# Tuning an antibody Fv against a Eubacterium resolvase HTH protein

The target is a resolvase HTH domain-containing protein from Eubacterium.

Target sequence: MDPYEQIRLLEDQLQTKKEYISKLEAQLEAQNSRGAGRKRKLNSKDIELIKSYRAKGCTYAEIAENFGLSVGSVYNYCNH

Starting Fv, with VH and VL each numbered sequentially: VH: QVQLVQSGAEVKKPGASVKVSCKASGYDFSMFAMNWVRQAPGQGLEWMGWINVFLEKIDYAQKVQGRVTMTADTSTSTAYMDLRSLRSDDTAVYYCARSNIRTIYGAMDVWGQGTTVTVSS VL: DIVMTQTPLSLSVTPGQPASISCKSSQSLVDSEGDTYLYWYLQKPGQPPQLLIYEVSNRFSGVPDRFSGSGSGTDFTLKISRVEAEDVGIYYCMQNLQSPYTFGQGTKVEIK

A model of the two together, with the target as the first chain:
């Protein structure tokens, strides 16, 4: 495997874990607050596009930046 | 800031080929699709296809299938449209236009200045 | 192919008056999840097209609020509440629900 691909994978995993922790903190905060609104679900075409970029080696952070989403959201779409 | 700059006007004879370039700046070039749209003199807009280099996906309009090749060079952030076996009815202004990928799904939000291609005998 | 039909093809408007453009598609532009794939572009004289409205009714960044889009299914409308000199050009509706992406014939708007 190309060493640059290995570095990219490790950086992606690290960024994923950082954003997952941030996501869990946000979920805890949302559970403790009143009046949280419902968010519109993404179209399945958008979710498939996100997954396609991930499958081709784009990092969660890169996808998040270009889609205007949080890294945690991108992680969730790719893994849930 | 986001900008698409196209190559200059071309005059061609029937049966020749033309390759139009579209140089992108100000955004992550490989993460967006690039569309090609043409407009014959005094006519409306006709979509020719798109290319997404990162996903390795291309979609050509059936009308030009077999005569068109769309490519891109990520090192120069440049997209290309090569149209072969030119006919007089290929005379048009050719535009590149990038597609926004999420909140404006498939919308062509930034357009190049256009490249006039004239096919005459 | 989805055929997009615009009416009128030409519109001459007194400055400050409203304008309305119809776009009809040969089949529904709504996908199975309820999203509608209809867009409006303006091509000003001597310029490339520019995005005005995405997904039926959403104004693109920098588009004045005198432009509004509406409609559903196969019938869509672009309205300009008070036409200004800078609004002159050809307006196109477009669908990208399915390939090939197709445009209406265009509606030329000019000032009387």

Every structure and binding outcome here is a computed prediction, with no experimental measurement behind it.

## 1. What does VH Ile101Pro do in CDR-H3?

In the starting Fv, our first parent, VH Ile101 rests against target Asn66 and Phe67.

Prediction: Proline is expected to impair binding, so the parent stays. It keeps the Phe67 contact but loses Asn66, perhaps because its ring has less reach and constrains the loop's backbone.

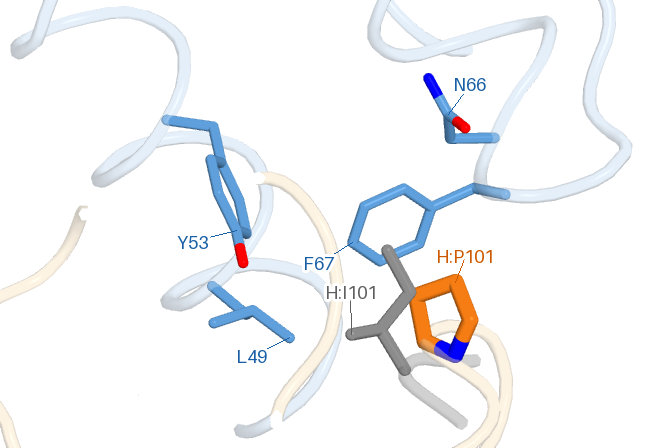
VH Ile101Pro, with the old side chain in gray, the new one in orange, and target Leu49, Tyr53, Asn66 and Phe67 in blue. Only one of the repeated predictions is pictured each time, with dashes for its possible hydrogen bonds; the text counts only contacts that most of the models share.

## 2. How does VH Met31Ile affect CDR-H1?

VH Met31 lies against target Tyr53, Cys58 and Asn66, and its backbone hydrogen-bonds to Tyr53.

Prediction: Computed affinity decreases, and the mutation is dropped. The model finds no reliable pose, so the new contacts are unknown. Isoleucine branches close to the backbone and may fit less easily than flexible methionine.

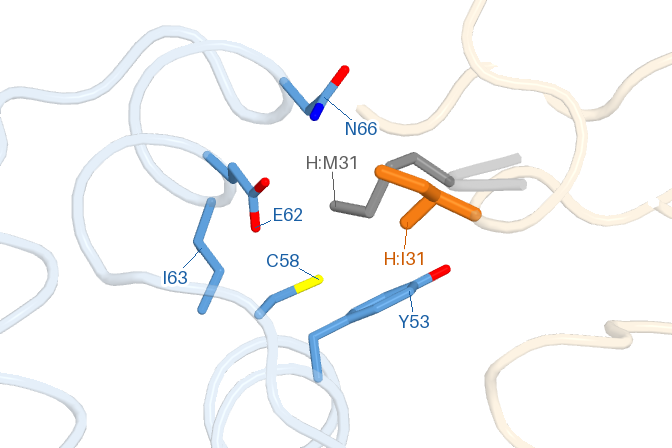
VH Met31Ile with target Tyr53, Cys58, Glu62, Ile63 and Asn66.

## 3. What happens with VH Leu55Tyr?

VH Leu55, in CDR-H2, touches Ser52 and Tyr53 on a target helix.

Prediction: This is a large predicted loss, and leucine stays. The complex cannot be placed with confidence. One possibility is that tyrosine's long, rigid side chain needs more room than the helix surface allows.

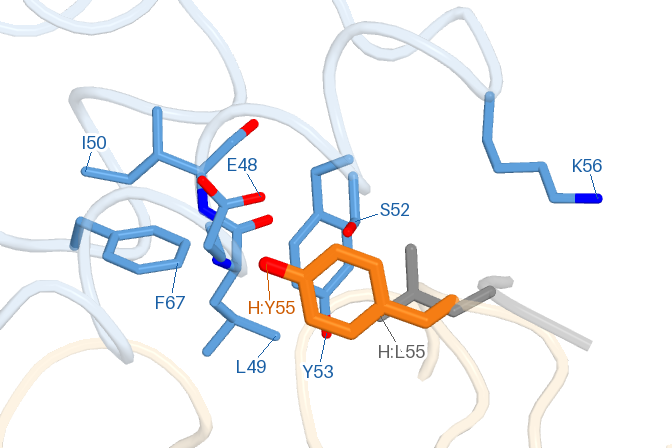
VH Leu55Tyr laid onto the parent's pose, near target Leu49, Ser52, Tyr53 and Lys56.

## 4. How does VH Arg102Ile/Tyr105Ile fare?

Both positions are in CDR-H3. VH Arg102 contacts target Leu42 and Phe67, while VH Tyr105 leans on target Lys45.

Prediction: The pair is predicted to impair binding and is not kept. VH Ile102 holds only Phe67, and VH Ile105 has no lasting partner. Nearby, VH Ile101 trades target Asn66 for Leu49, VH Met31 reaches target Phe67, and VH Ile104 meets target Asp46. These additions apparently fail to replace what the longer side chains supply, though neither mutation can be blamed alone.

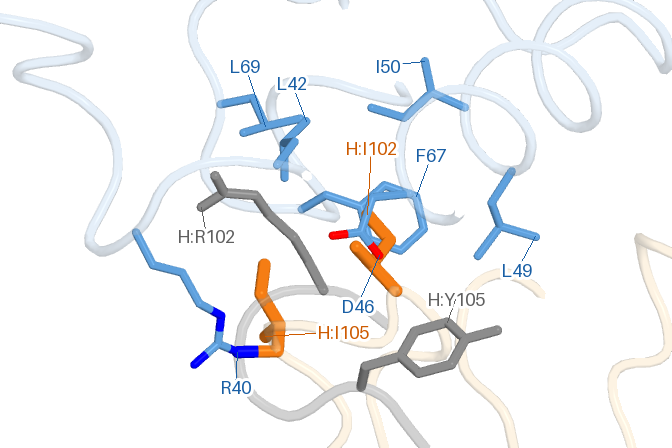
VH Arg102Ile/Tyr105Ile with target residues including Leu42, Asp46, Leu49 and Phe67.

## 5. What comes of VH Met31Phe/VL Asn58Asp?

VH Met31 touches target Tyr53, Cys58 and Asn66. VL Asn58, in CDR-L2, has no consistent contact with the target.

Prediction: Modelled affinity increases, and this design becomes the parent. VH Phe31 keeps methionine's packing partners and adds target Glu62 and Ile63, while the backbone hydrogen bond to Tyr53 passes from VH position 31 to VH Ser30. VL Asp58 forms a salt bridge with target Arg40. The broad ring, the charge pair or both could be responsible.

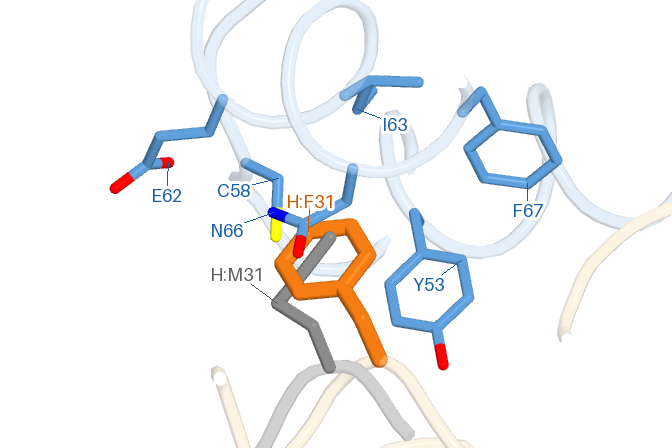
VH Met31Phe with target Tyr53, Cys58, Glu62, Ile63, Asn66 and Phe67.

## 6. What does VH Phe31Ile change?

The ring of VH Phe31 spans target Tyr53, Cys58, Glu62, Ile63 and Asn66.

Prediction: Computed affinity decreases sharply, so phenylalanine remains. VH Ile31 reaches only Tyr53, through packing and a backbone hydrogen bond, and VH Ser30 loses its own bond to that residue. VH Ile101 gains contact with Tyr53 and VL Asp35 pairs with target Arg40, without making up the difference. Hydrophobicity alone seems insufficient here: the patch appears to suit a wide, flat side chain.

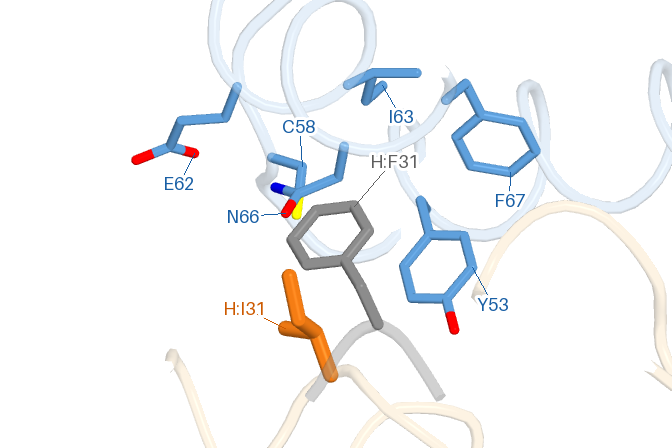
VH Phe31Ile with target Tyr53, Cys58, Glu62, Ile63, Asn66 and Phe67.

## 7. Where does VH Thr103His lead?

VH Thr103, in CDR-H3, hydrogen-bonds to target Asp46 through its backbone.

Prediction: Modelled binding is essentially unchanged, and the parent keeps threonine. Histidine makes the same backbone bond, which probably explains why the side chain can be exchanged at so little cost.

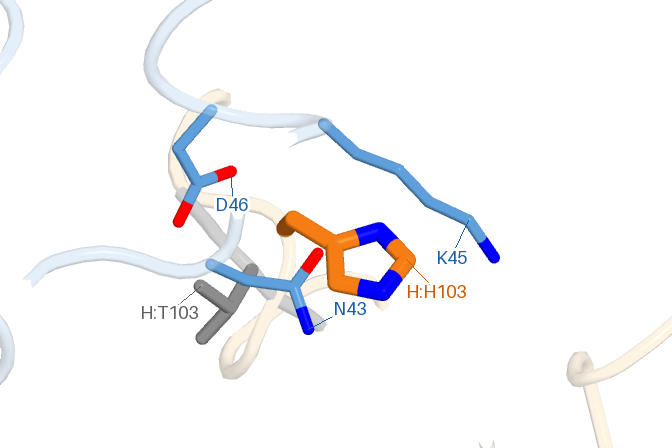
VH Thr103His, with the parent laid onto the new pose, beside target Asn43, Lys45 and Asp46.

## 8. What is the effect of VH Phe32His?

VH Phe32, in CDR-H1, only grazes target Tyr53 and Asn66.

Prediction: Histidine is predicted to improve binding, making this the new parent. It just brushes Tyr53, so direct contacts do not explain the gain. A smaller, more polar ring might help the loop settle, but that is conjecture.

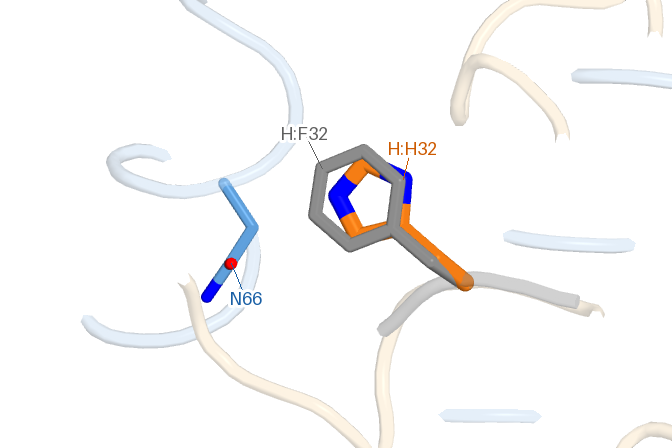
VH Phe32His with target Asn66.

## 9. How does VH Thr103His behave in this parent?

With VH His32 in place, VH Thr103 touches target Lys45 and hydrogen-bonds to target Asp46 through both backbone and side chain.

Prediction: Computed affinity holds about level, and the mutation is not adopted. Histidine retains the Lys45 contact but gives up the bonds to Asp46. They may add little overall, since exposed polar groups can bond to water instead.

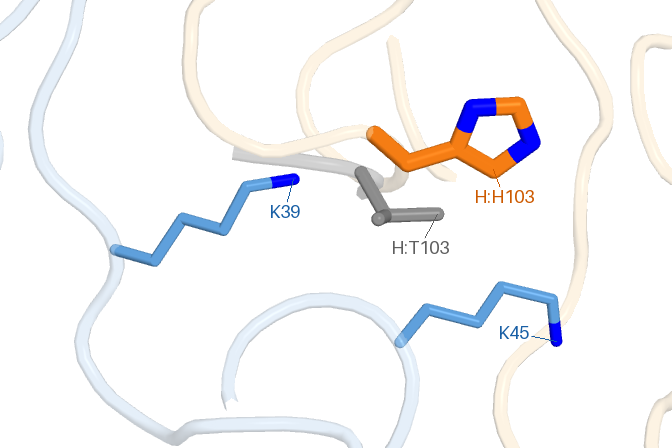
VH Thr103His, with the parent laid onto the new pose, beside target Lys39 and Lys45.

## 10. What does VH Phe31Ile do next to VH His32?

Here VH Phe31 covers target Tyr53, Cys58, Glu62, Ile63 and Asn66, and also makes a backbone hydrogen bond to Tyr53.

Prediction: The result is a large predicted loss, and the parent stands. Isoleucine keeps the bond and touches Tyr53 and Asn66, but misses the rest. VH Ser30 again loses its bond to Tyr53, while VH Ile101 gains contact with it. Seeing this in two backgrounds strengthens the inference that the ring's coverage matters.

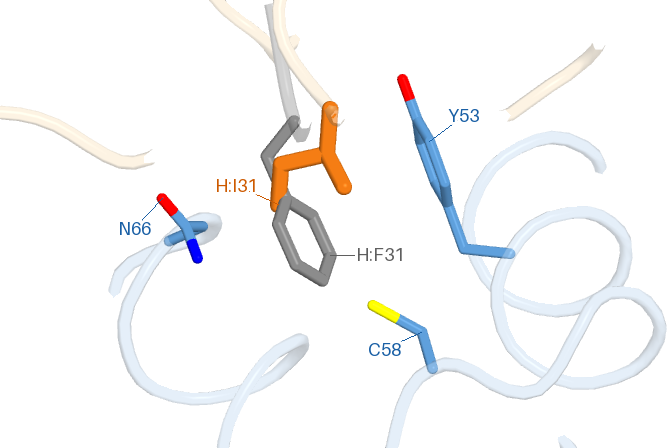
VH Phe31Ile, with the parent laid onto the new pose, beside target Tyr53, Cys58 and Asn66.

## 11. How does the interface respond to VL Tyr37Ser?

VL Tyr37, in CDR-L1, hydrogen-bonds to target Asn43 and Lys45.

Prediction: Serine is predicted to impair binding severely and is discarded. It makes no stable contact, and the pose shifts. VH Thr103 loses its bonds to target Asp46, and VL Asp31 its bond to Asn43. Serine also carries a hydroxyl, but is probably too short to put it where this polar network needs it.

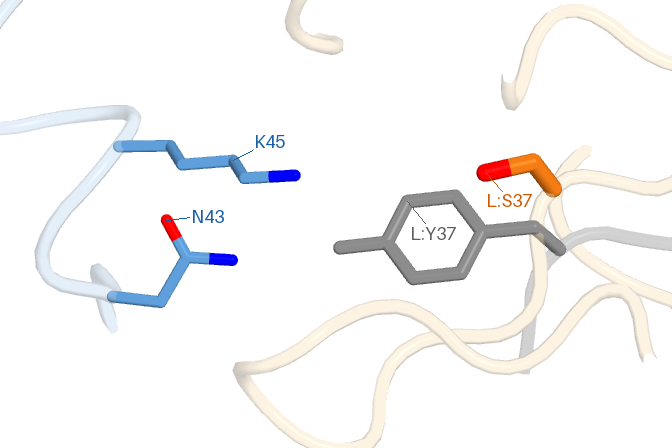
VL Tyr37Ser with target Asn43 and Lys45.

## 12. What follows from VH Asp28Leu?

VH Asp28, in CDR-H1, sits against target Asn66. Leucine has a similar branching pattern but is nonpolar.

Prediction: Modelled affinity decreases steeply, so aspartate stays. Leucine touches target Glu62 instead. VH Ser30 loses its bond to target Tyr53, and VL Tyr37 its bond to target Lys45. Meanwhile, VL Glu33 swaps packing for a hydrogen bond at target Asn43, and VL Asp58 regains a salt bridge to target Arg40 that this parent lacks. Such scattered changes suggest that VH Asp28 helps seat the Fv.

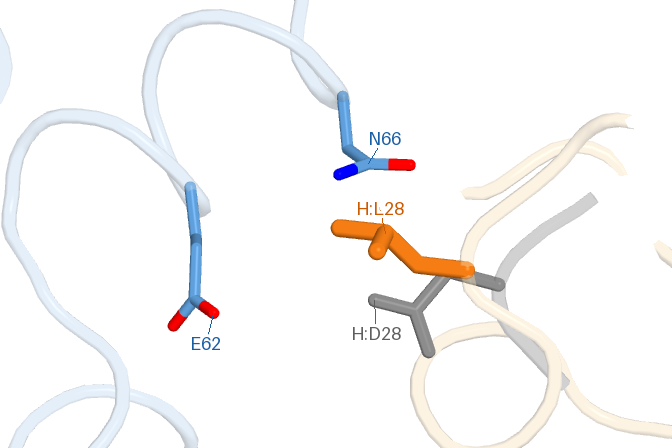
VH Asp28Leu with target Glu62 and Asn66.

## 13. How does VH Phe31Ser compare with the parent?

This mutation puts a small polar side chain where VH Phe31 meets target Tyr53, Cys58, Glu62, Ile63 and Asn66.

Prediction: A large predicted loss leaves the parent in place. No trustworthy pose emerges from which to read contacts, but serine presumably offers too little surface to cover this patch.

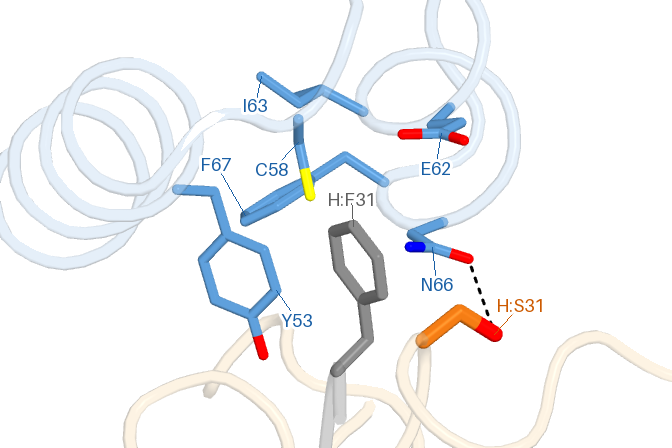
VH Phe31Ser with target Tyr53, Cys58, Glu62, Ile63, Asn66 and Phe67.

## 14. What about VH Asp28Thr?

VH Asp28 contacts target Asn66. Threonine removes the charge while keeping a polar group.

Prediction: Threonine is predicted to impair binding greatly and is set aside, even though it both touches and hydrogen-bonds to Asn66. The pose moves: VL Tyr37 gains packing against target Lys45, but VH Ser30 loses its bond to target Tyr53, and target Asn43 loses a bond from VL Asp31 and packing from VL Glu33. Together with leucine, this suggests that aspartate's charge or its influence on loop shape matters more than touching Asn66.

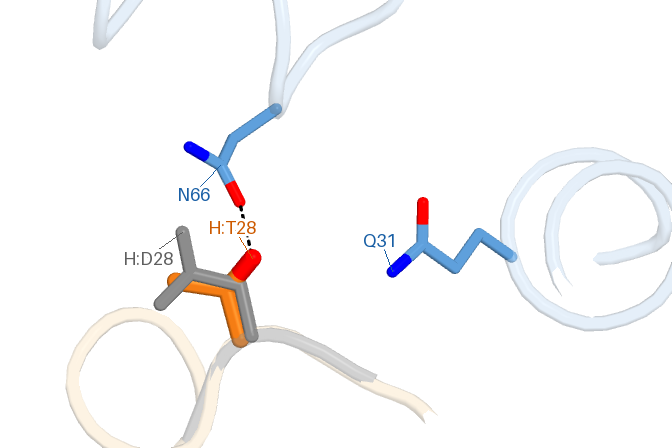
VH Asp28Thr, with the parent laid onto the new pose, beside target Gln31 and Asn66.

## 15. What happens with VH Ser30Arg?

VH Ser30, in CDR-H1, uses its backbone to hydrogen-bond to target Tyr53.

Prediction: This is a predicted gain, and arginine is carried forward. The backbone bond survives, and the side chain forms a salt bridge with target Glu62. A long, positive residue reaching that carboxylate is the likely reason, although the pose also shifts and may contribute.

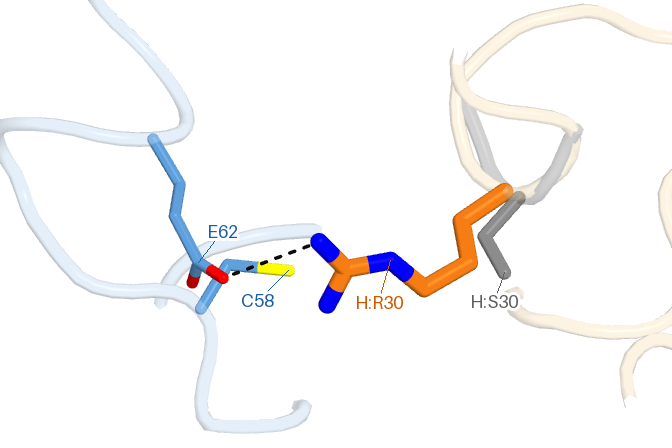
VH Ser30Arg, with the parent laid onto the new pose, beside target Cys58 and Glu62.

## What this target wants from a binder

The best design overall is design 15, which carries VH Ser30Arg/Met31Phe/Phe32His and VL Asn58Asp. It shows a large predicted gain over the starting Fv, and its interface is modelled with confidence.

Final sequence: VH: QVQLVQSGAEVKKPGASVKVSCKASGYDFRFHAMNWVRQAPGQGLEWMGWINVFLEKIDYAQKVQGRVTMTADTSTSTAYMDLRSLRSDDTAVYYCARSNIRTIYGAMDVWGQGTTVTVSS VL: DIVMTQTPLSLSVTPGQPASISCKSSQSLVDSEGDTYLYWYLQKPGQPPQLLIYEVSDRFSGVPDRFSGSGSGTDFTLKISRVEAEDVGIYYCMQNLQSPYTFGQGTKVEIK

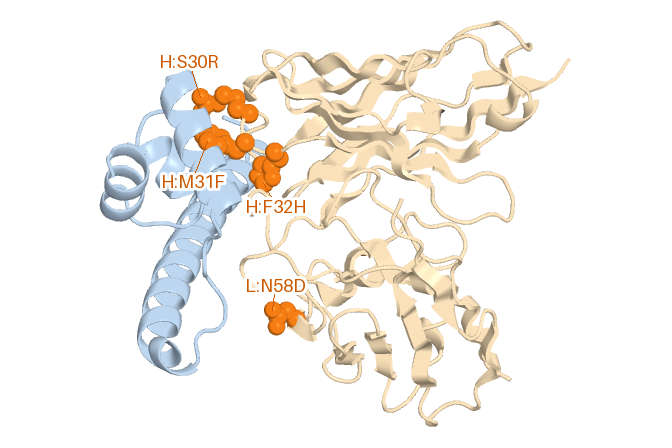
The whole final complex, with the target in pale blue, the Fv in pale orange, and side chains that differ from the start as orange spheres.

The predictions favor a broad aromatic side chain at VH 31, where phenylalanine covers target Tyr53, Cys58, Glu62, Ile63 and Asn66. Beside it, they favor arginine at VH 30 to pair with Glu62. They also prefer histidine at VH 32 and aspartate at VH 28, for reasons that direct contacts leave unclear.

In the modelled CDR-H2, VH Asn52 hydrogen-bonds to target Tyr53, hydrophobic VH Phe54 and Leu55 gather around it, and acidic VH Glu56 pairs with target Lys56. Of these VH positions, only 55 is tested. In CDR-H3, VH Ile101 lies against target Asn66 and Phe67, while long VH Arg102 reaches target Leu42 and the backbone of Phe67. VH 103 accepts threonine or histidine.

VL supplies the polar side of the interface, with Glu33, Asp35 and Tyr37 hydrogen-bonding around target Asn43 and Ser44. The value of VL Asp58 remains open: it is never tested alone, and its salt bridge is absent from the final model.

The predictions argue against isoleucine or serine at VH 31, leucine or threonine at VH 28, tyrosine at VH 55, proline at VH 101, paired isoleucines at VH 102 and 105, and serine at VL 37. Overall, they favor close aromatic and hydrophobic packing around target Tyr53, bordered by polar and charged side chains long enough to reach their partners.